# Substitutions in a nanobody directed at an Activator of Hsp90 ATPase homologue

The target was an Activator of Hsp90 ATPase homologue 1/2-like C-terminal domain-containing protein, possibly represented here by a single domain. Its site comprised several strands, the helices beside them and adjoining loops. All structures and binding effects described here were computed, and none was measured experimentally.

Target sequence: MPVTNVTHDIDTRTIVINAEFEAPIQRIWQIYADPRQLEKVWGPPSCPATFVDHNFKPGGRANYYMTGPDGERYAGWWEIIAIYEPNSLEFIDGFSDDKLNPVDNMPTSRNVYTFVEKDGRTLATYVSTFETAEALQQVLDMGVIEGASSAINQIDELVRS

Starting nanobody (VHH): EVQLVESGGGLVQPGGSLRLSCAASGRTSSTYAMGWFRQAPGKGRELVASIALRSGSTYYPDSVEGRFTISRDNAKRMVYLQMNSLRAEDTAVYYCAAGHYFGLQMVYLYWGQGTQVTVSS

Computed backbone of the complex, before any changes:
């Protein structure tokens, strides 16, 4: 599995996921830079993701939803802070209502994804930082480590095909 | 596979209260949270409460905050929704759902059949 290590730290309110992909860095970068590729990994097969906005630059926004089997929508947003292609992406992720408006009573996270190429493979580090220790504990209780790892592990099938 | 059965719906006057119950059975080992959703005619399903099963941490949207309370009894595999100060706009079919994270998003893949709540004067 691409994910090789997962840690979290309540004091710094962080989750760190390390992964290794059998693909060059530009291929991995395109997963995030191209919304049509991002859709293939950002949701599980049973709840496909749709990115309706994906302005991939500093200050840009993304808006997406995952569609459940009975038409349920689970929506979210990104605020992109920094892009240093092909090595790093920094964004804030949060929840949205069914009209794609951000909600302020759900947790947000600050996310830094970094990539380096080594011997034709890509080493990735995914750091998520939450607003409070309580927010981190809440999402841990709801399985965020397993969910985030599953999404990252989907990249392997996409880049190998 | 998780099976969910809701009960406790009915007709109630504005300002009244109802308590919904959700019985869970089957394979629940991958379920980290339970949620209550509602669906009014012609509208999508809306989350109105969720609870983390391990810790008991809860979440409510603004529309029901202070009026609805979710709770659980893990030993009985039950989840409850206490609804107070009901309003006409709370009229909907209420569904219990079992959820987990994917990526940075909570998704709900297992659902009950729903129970009708009608608030009318």
């Amino acid at each position: 599995m691409p994910v090789t290590n997962v840690t979290h730290d309540i004091d710094t309110r962080t989750i760190v996921i390390n992964a290794e992909f059998e693909a060059p860095i530009q291929r991995i970068w395109q997963i995030y830079a191209d919304p049509r590729q991002l859709e293939k990994v950002w949701g599980p097969p049973s709840c496909p993701a749709t990115f309706v906005d994906h302005n991939f630059k500093p200050g840009g926004r993304a808006n997406y939803y995952m569609t459940g089997p009975d038409g349920e929508r689970y929506a979210g947003w990104w605020e992109i802070i920094a892009i240093y292609e092909p090595n790093s992406l920094e964004f804030i992720d949060g929840f949205s209502d069914d009209k794609l408006n951000p909600v302020d009573n759900m947790p947000t996270s600050r996310n830094v994804y970094t990539f380096v190429e080594k011997d034709g493979r890509t080493l990735a580090t995914y750091v998520s930082t939450f607003e409070t220790a309580e927010a981190l504990q809440q999402v841990l209780d709801m399985g965020v480590i397993e969910g985030a790892s599953s999404a990252i592990n989907q990249i392997d099938e996409l880049v190998r095909s | 596979e998780v099976q969910l059965v809701e009960s406790g719906g009915g007709l109630v006057q504005p300002g009244g209260s109802l308590r919904l119950s959700c019985a869970a059975s089957g394979r629940t080992s991958s379920t980290y949270a339970m949620g209550w959703f509602r669906q009014a005619p012609g509208k999508g399903r809306e989350l109105v409460a969720s609870i983390a099963l391990r810790s008991g941490s809860t979440y409510y949207p603004d529309s029901v905050e202070g009026r609805f309370t979710i709770s659980r009894d893990n030993a009985k595999r039950m989840v409850y929704l206490q609804m107070n100060s009901l309003r006409a706009e709370d009229t909907a079919v209420y569904y219990c759902a079992a959820g987990h994270y994917f990526g940075l998003q909570m998704v709900y893949l297992y659902w009950g059949q729903g129970t009708q709540v009608t608030v009318s004067s």

Residues were numbered sequentially along each chain, not by an antibody scheme. Each step altered the nanobody and was compared with the baseline, the best design up to that point.

## 1. Q105I and M106K

The first step evaluated Q105I with M106K, and this binder was predicted to bind far more weakly than the baseline. In CDR3, Q105 had rested against target M66, Y74 and F95 and hydrogen-bonded to the A75 backbone, while binder M106 had met target M142. Isoleucine lacks a hydrogen-bonding side chain, and lysine brought charge toward a nonpolar partner. Either may have mattered, but no reliable complex emerged.

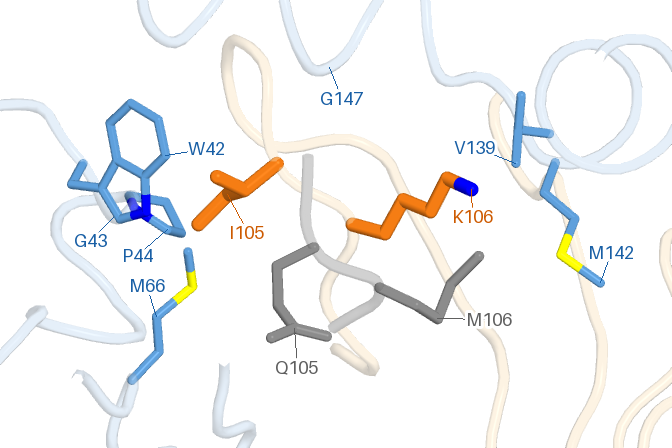
Q105I and M106K, laid onto the earlier design's pose near target W42, M66 and M142, with old side chains gray, new ones orange and target residues blue. Dashes in these pictures mark polar contacts in a single prediction; the text counts only contacts that most of the models share.

## 2. Y59W and V107F

In the Y59W/V107F variant, predicted recognition of the target was poorer than in the baseline. CDR2 position 59 kept its contact with target N105 but lost target M106. In CDR3, F107 added target P44, C47 and M66 to valine's partner, Y74. However, binder F37 and Q105 lost Y74, and framework R45 lost its salt bridge to target E72, suggesting that the larger rings displaced other interactions.

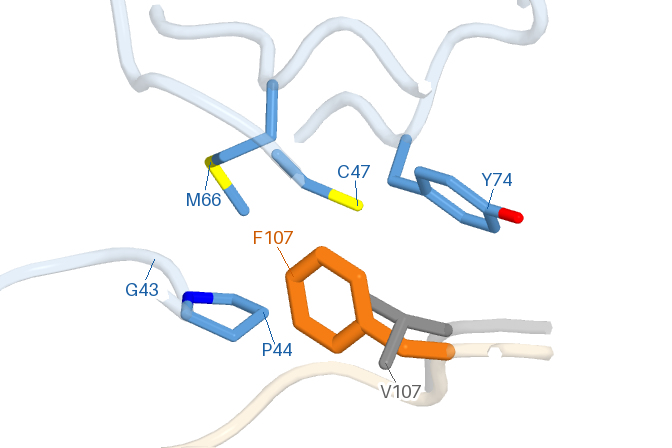
V107F beside target P44, C47, M66 and Y74.

## 3. F102L, G103T and V107Y

With F102L, G103T and V107Y in place, modelled binding was much weaker than for the baseline, and no dependable pose was found. In CDR3, F102 had lain against target W42, G43, P44, S150, A151 and Q154, and G103 had formed a backbone hydrogen bond with target G147. Leucine may have covered that surface poorly, while threonine and tyrosine may have crowded their surroundings.

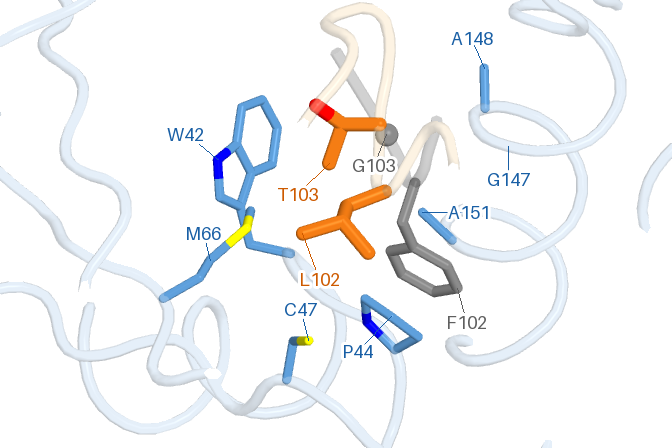
F102L and G103T near target W42, P44, G147 and A151.

## 4. Y32E and Q105F

According to the model, Y32E with Q105F greatly diminished binding, leaving the nanobody's placement uncertain. Y32, in CDR1, had covered target M142 and G143. Glutamate replaced its ring with a negative charge near the target's acidic D141 and E146, a plausible repulsion. Phenylalanine at 105, like isoleucine, could not supply the side-chain bond to target A75.

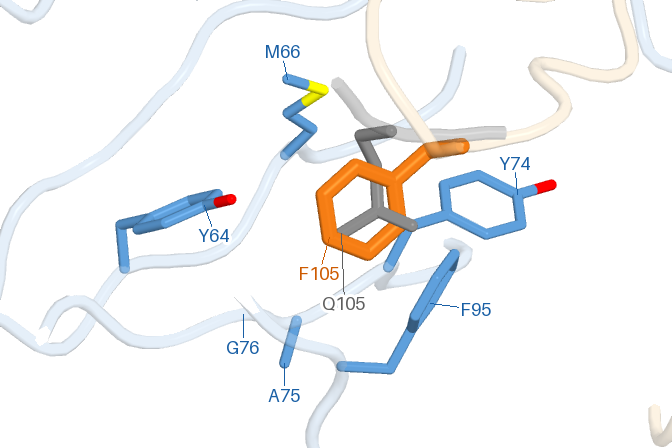
Q105F among target Y64, M66, Y74, A75 and F95.

## 5. S55F, Y59N and G103Y

Evaluated together, S55F, Y59N and G103Y gave a binder expected to bind far more weakly than the baseline. In CDR2, the substitutions removed the serine hydroxyl that bonded to target D141 and the ring that met target N105 and M106. Tyrosine at 103 probably had little room so near the target helix at G147, although no trustworthy structure was available to confirm this.

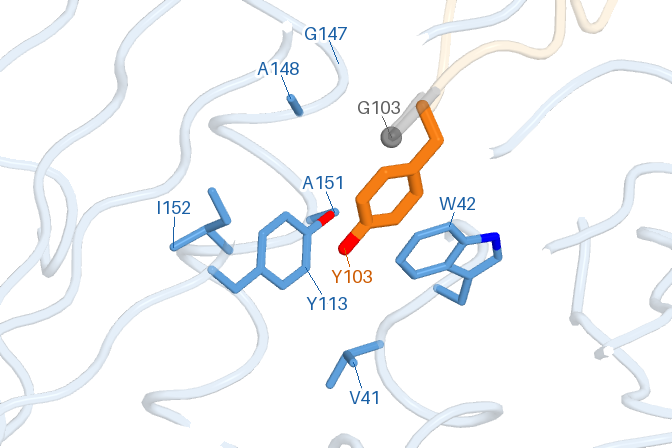
G103Y near target W42, Y113, G147 and A151.

## 6. Y32W and G103A

In the Y32W/G103A variant, computed recognition improved over the baseline. W32 retained target M142 and G143 and extended to E146. A103 preserved the backbone bond to target G147 and added contact with W42, suggesting that a methyl group fitted there. Binder S57 also gained a hydrogen bond to target D141, although F37 lost target Y74. Both substitutions were carried forward, their separate contributions unresolved.

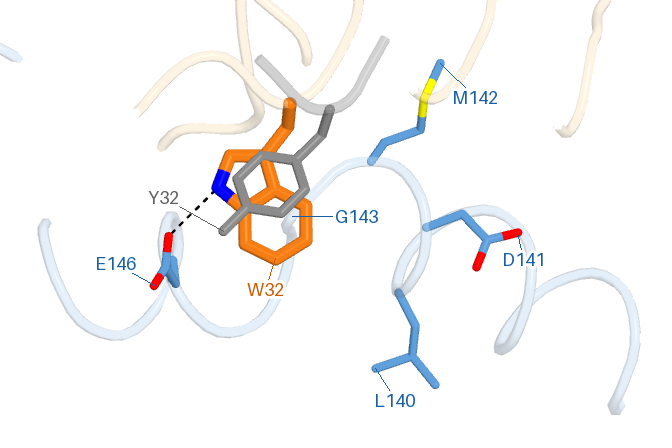
Y32W beside target M142, G143 and E146.

## 7. Y101R and L104F

With Y101R and L104F in place, predicted binding fell far below the baseline, with no credible docking arrangement. In CDR3, Y101 had contacted target F95, V139, M142, G143 and V144 and bonded backbone to backbone with M142. Arginine seemed ill suited to this nonpolar patch, and phenylalanine may have been too bulky where L104 had met target W42 and D93.

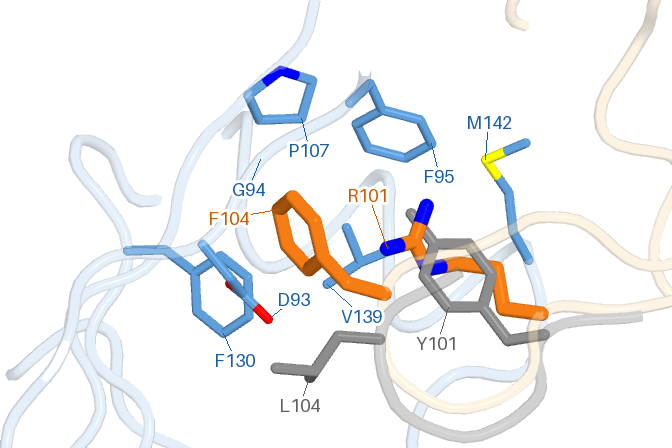
L104F and Y101R near target D93, F95, V139 and M142.

## 8. F102R and A103G

The model indicated that F102R with A103G sharply reduced binding, and it could not position the variant reliably. Both original side chains had touched target W42. Exchanging a ring for a flexible cation while deleting the neighbouring methyl group probably weakened this hydrophobic contact.

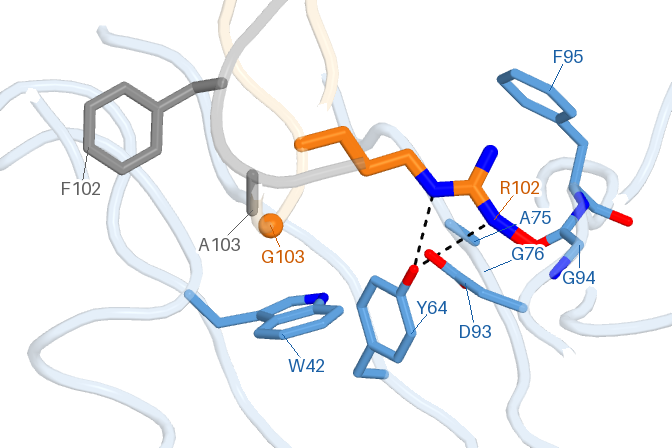
F102R and A103G, with target W42, Y64, D93 and F95.

## 9. T31I, A52G and Q105N

This step evaluated T31I, A52G and Q105N, and the binder was predicted to bind more strongly than the baseline. CDR1 position 31 made no persistent contact before or after. The shorter amide of binder N105 gave up target Y74, kept M66, F95 and the A75 bond, and gained a hydrogen bond to Y64.

In CDR2, A52 had rested against target D141, whereas G52 only grazed D141 and M142. Binder S55 lost its side-chain bond to D141, but the backbones of R54, S55 and G56 now bonded to that residue. Removing the methyl group may have let the loop settle around the aspartate. All three substitutions entered the baseline.

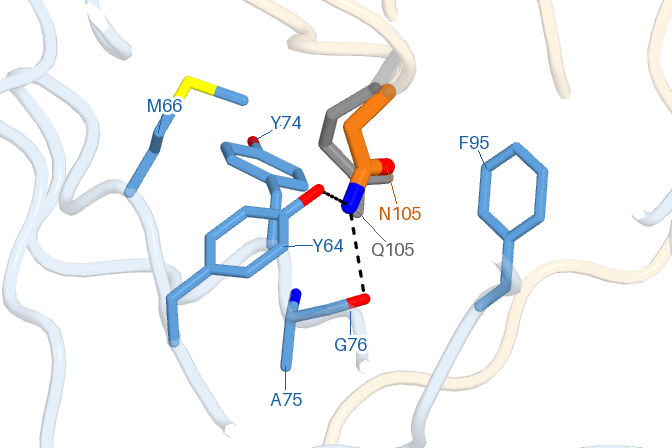
Q105N beside target Y64, M66, A75 and F95.

## 10. W32Y and G52A

In the W32Y/G52A variant, modelled recognition was much poorer than in the baseline. Y32 kept tryptophan's partners and even hydrogen-bonded to target E146. However, A52 again rested against target D141, and the backbone bonds from binder residues 54 to 56 disappeared. The S55 side-chain bond and the salt bridge from R45 to target E72 returned but apparently did not compensate.

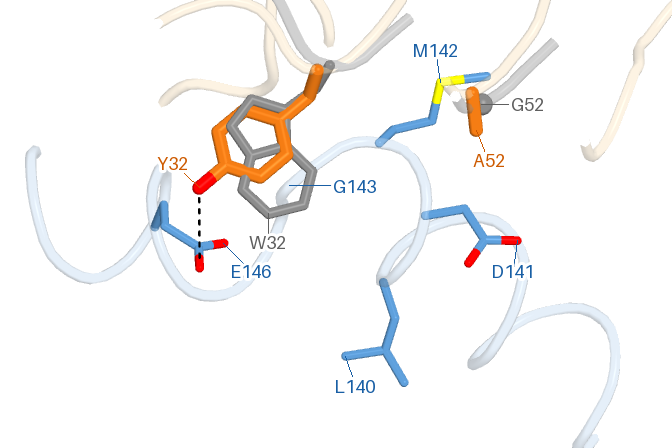
W32Y and G52A near target D141, M142 and E146.

## 11. H100V and L104Q

With H100V and L104Q in place, expected binding was far weaker than for the baseline, and the complex was poorly defined. H100, in CDR3, had only brushed target M142, while L104 had lain against target W42, F91 and D93. A polar amide among those rings was a plausible liability, although valine might also have altered the loop.

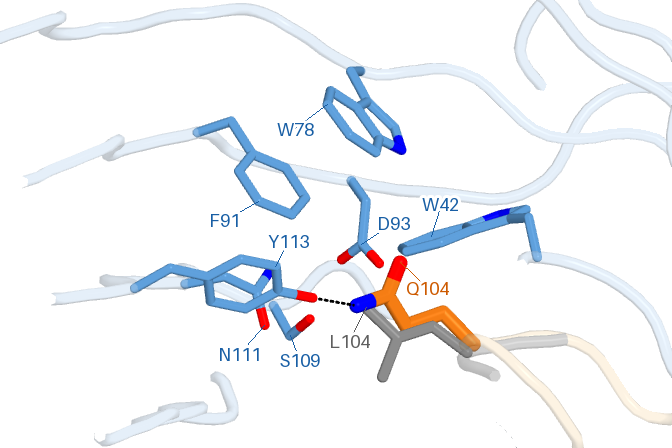
L104Q among target W42, F91, D93 and Y113.

## 12. W32Y and A103G

By the model's account, W32Y with A103G strongly diminished binding. Y32 again bonded to target E146, and G103 kept its bond to G147 but lost W42. The backbone bonds from binder residues 54 to 56 to target D141 vanished even though G52 remained. Glycine at 52 was therefore insufficient to hold that arrangement, which appeared to depend on the other loops too.

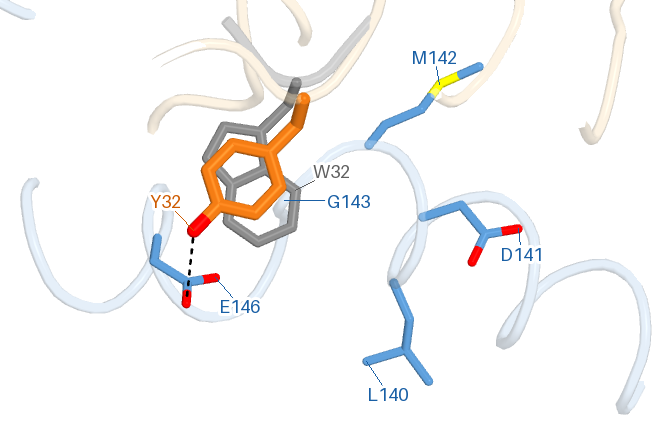
W32Y beside target D141, M142, G143 and E146.

## 13. A103G and L109P

When A103G and L109P were evaluated, the binder was predicted to bind much more weakly than the baseline. Position 103 again lost target W42, and binder R54, G56 and S57 lost backbone bonds to target D141. In CDR3, L109 had lightly touched target S46, C47 and P69, whereas proline made no lasting contact and may have distorted the loop. Every return to glycine at 103 fared badly, though always alongside another substitution.

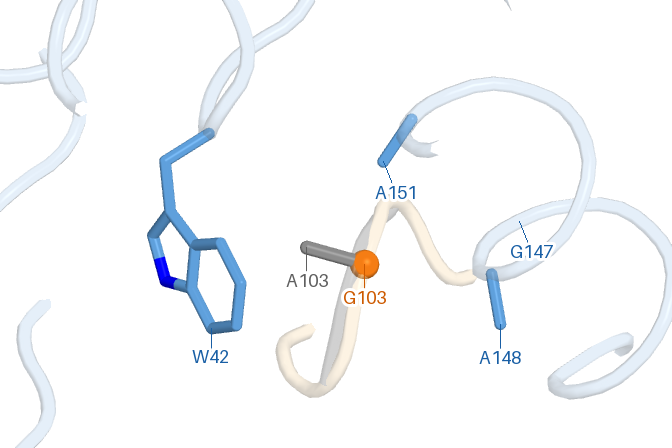
A103G near target W42, G147, A148 and A151.

## 14. Y59R and V107W

In the Y59R/V107W variant, computed recognition was far poorer than in the baseline, and no convincing pose emerged. Y59 had hydrogen-bonded to target N105 and contacted target M106, a pairing arginine might not reproduce. V107 had fitted against target C47, M66 and Y74. Like the earlier aromatic replacements there, tryptophan may have been too large.

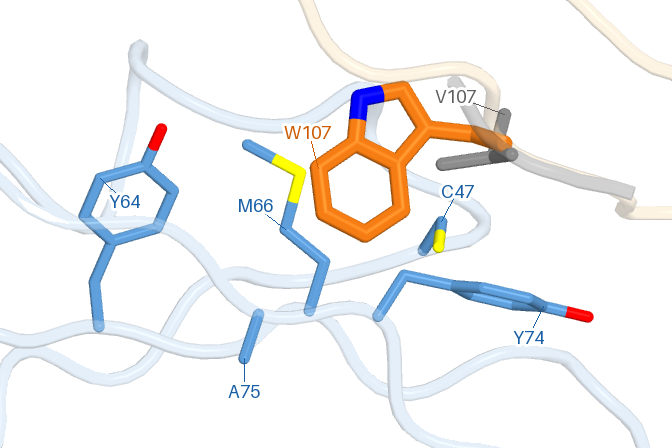
V107W near target C47, M66 and Y74.

## 15. G52W, Y101G and Y108I

With G52W, Y101G and Y108I in place, predicted binding was much weaker than for the baseline, and the binding mode was unresolved. Tryptophan probably crowded CDR2 near target D141. Glycine removed the ring covering target V139, M142 and V144, and isoleucine replaced the CDR3 tyrosine that had lain against target Y74. Any of these could have been responsible.

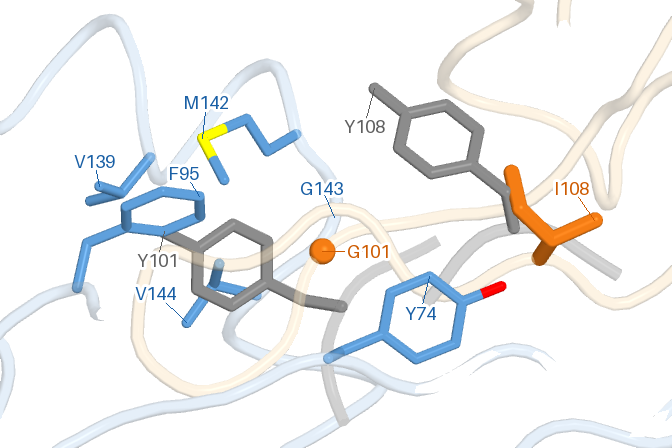
Y101G and Y108I near target Y74, V139, M142 and V144.

## 16. S29D and S55R

The model suggested that S29D with S55R enhanced binding. CDR1 position 29 had no stable target contact in either form. R55 kept the backbone bond to target D141 and added side-chain contact with it, while binder Y101 regained target F95. A positive charge near the aspartate may have helped, although no salt bridge was modelled and neither substitution was tested alone. Both were retained.

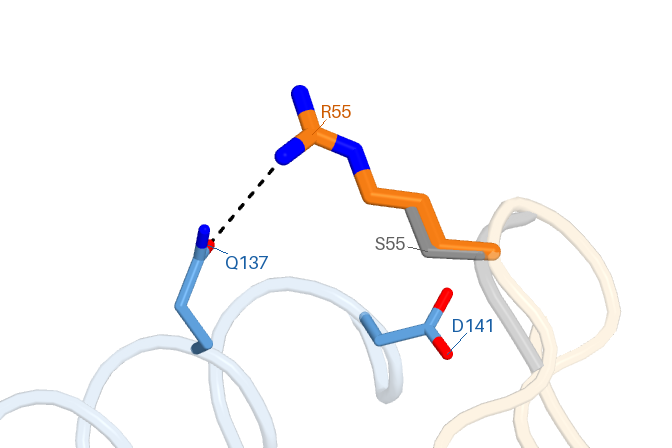
S55R beside target Q137 and D141.

## What the predictions favored

The best design came from step 16 and was predicted to bind far better than the starting nanobody, with a confidently modelled interface. It carried S29D, T31I, Y32W, A52G, S55R, G103A and Q105N.

Final sequence: EVQLVESGGGLVQPGGSLRLSCAASGRTDSIWAMGWFRQAPGKGRELVASIGLRRGSTYYPDSVEGRFTISRDNAKRMVYLQMNSLRAEDTAVYYCAAGHYFALNMVYLYWGQGTQVTVSS

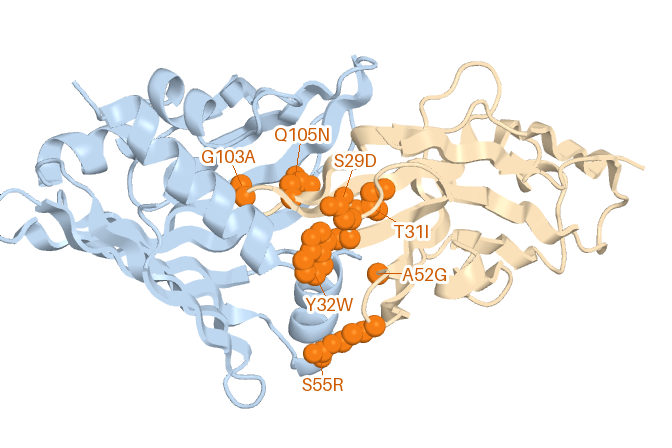
The whole final complex, with the target pale blue, the binder pale orange and side chains differing from the start as orange spheres.

Because substitutions were always combined, the preferences at individual positions remained inferences. CDR3 carried most of the interface. The predictions favored aromatic rings at 101, against target V139, M142 and V144, and at 102, against W42 and P44. They favored alanine at 103 and leucine at 104 beside target W42, a short amide at 105 bonding to Y64 and A75, and compact valine at 107 with tyrosine at 108 against Y74.

Outside CDR3, they favored tryptophan at 32 over target M142, tyrosine at 59 against target N105 and M106, and a CDR2 loop whose backbone at 54 to 57 bonded to D141, with glycine at 52 and arginine at 55. Framework R45 kept a salt bridge to target D70.

The predictions disfavored charged or polar replacements at the hydrophobic contacts, nonpolar residues at 105, large rings at 107, anything but alanine among the residues tried at 103, and changes that disturbed the CDR2 backbone bonds to target D141.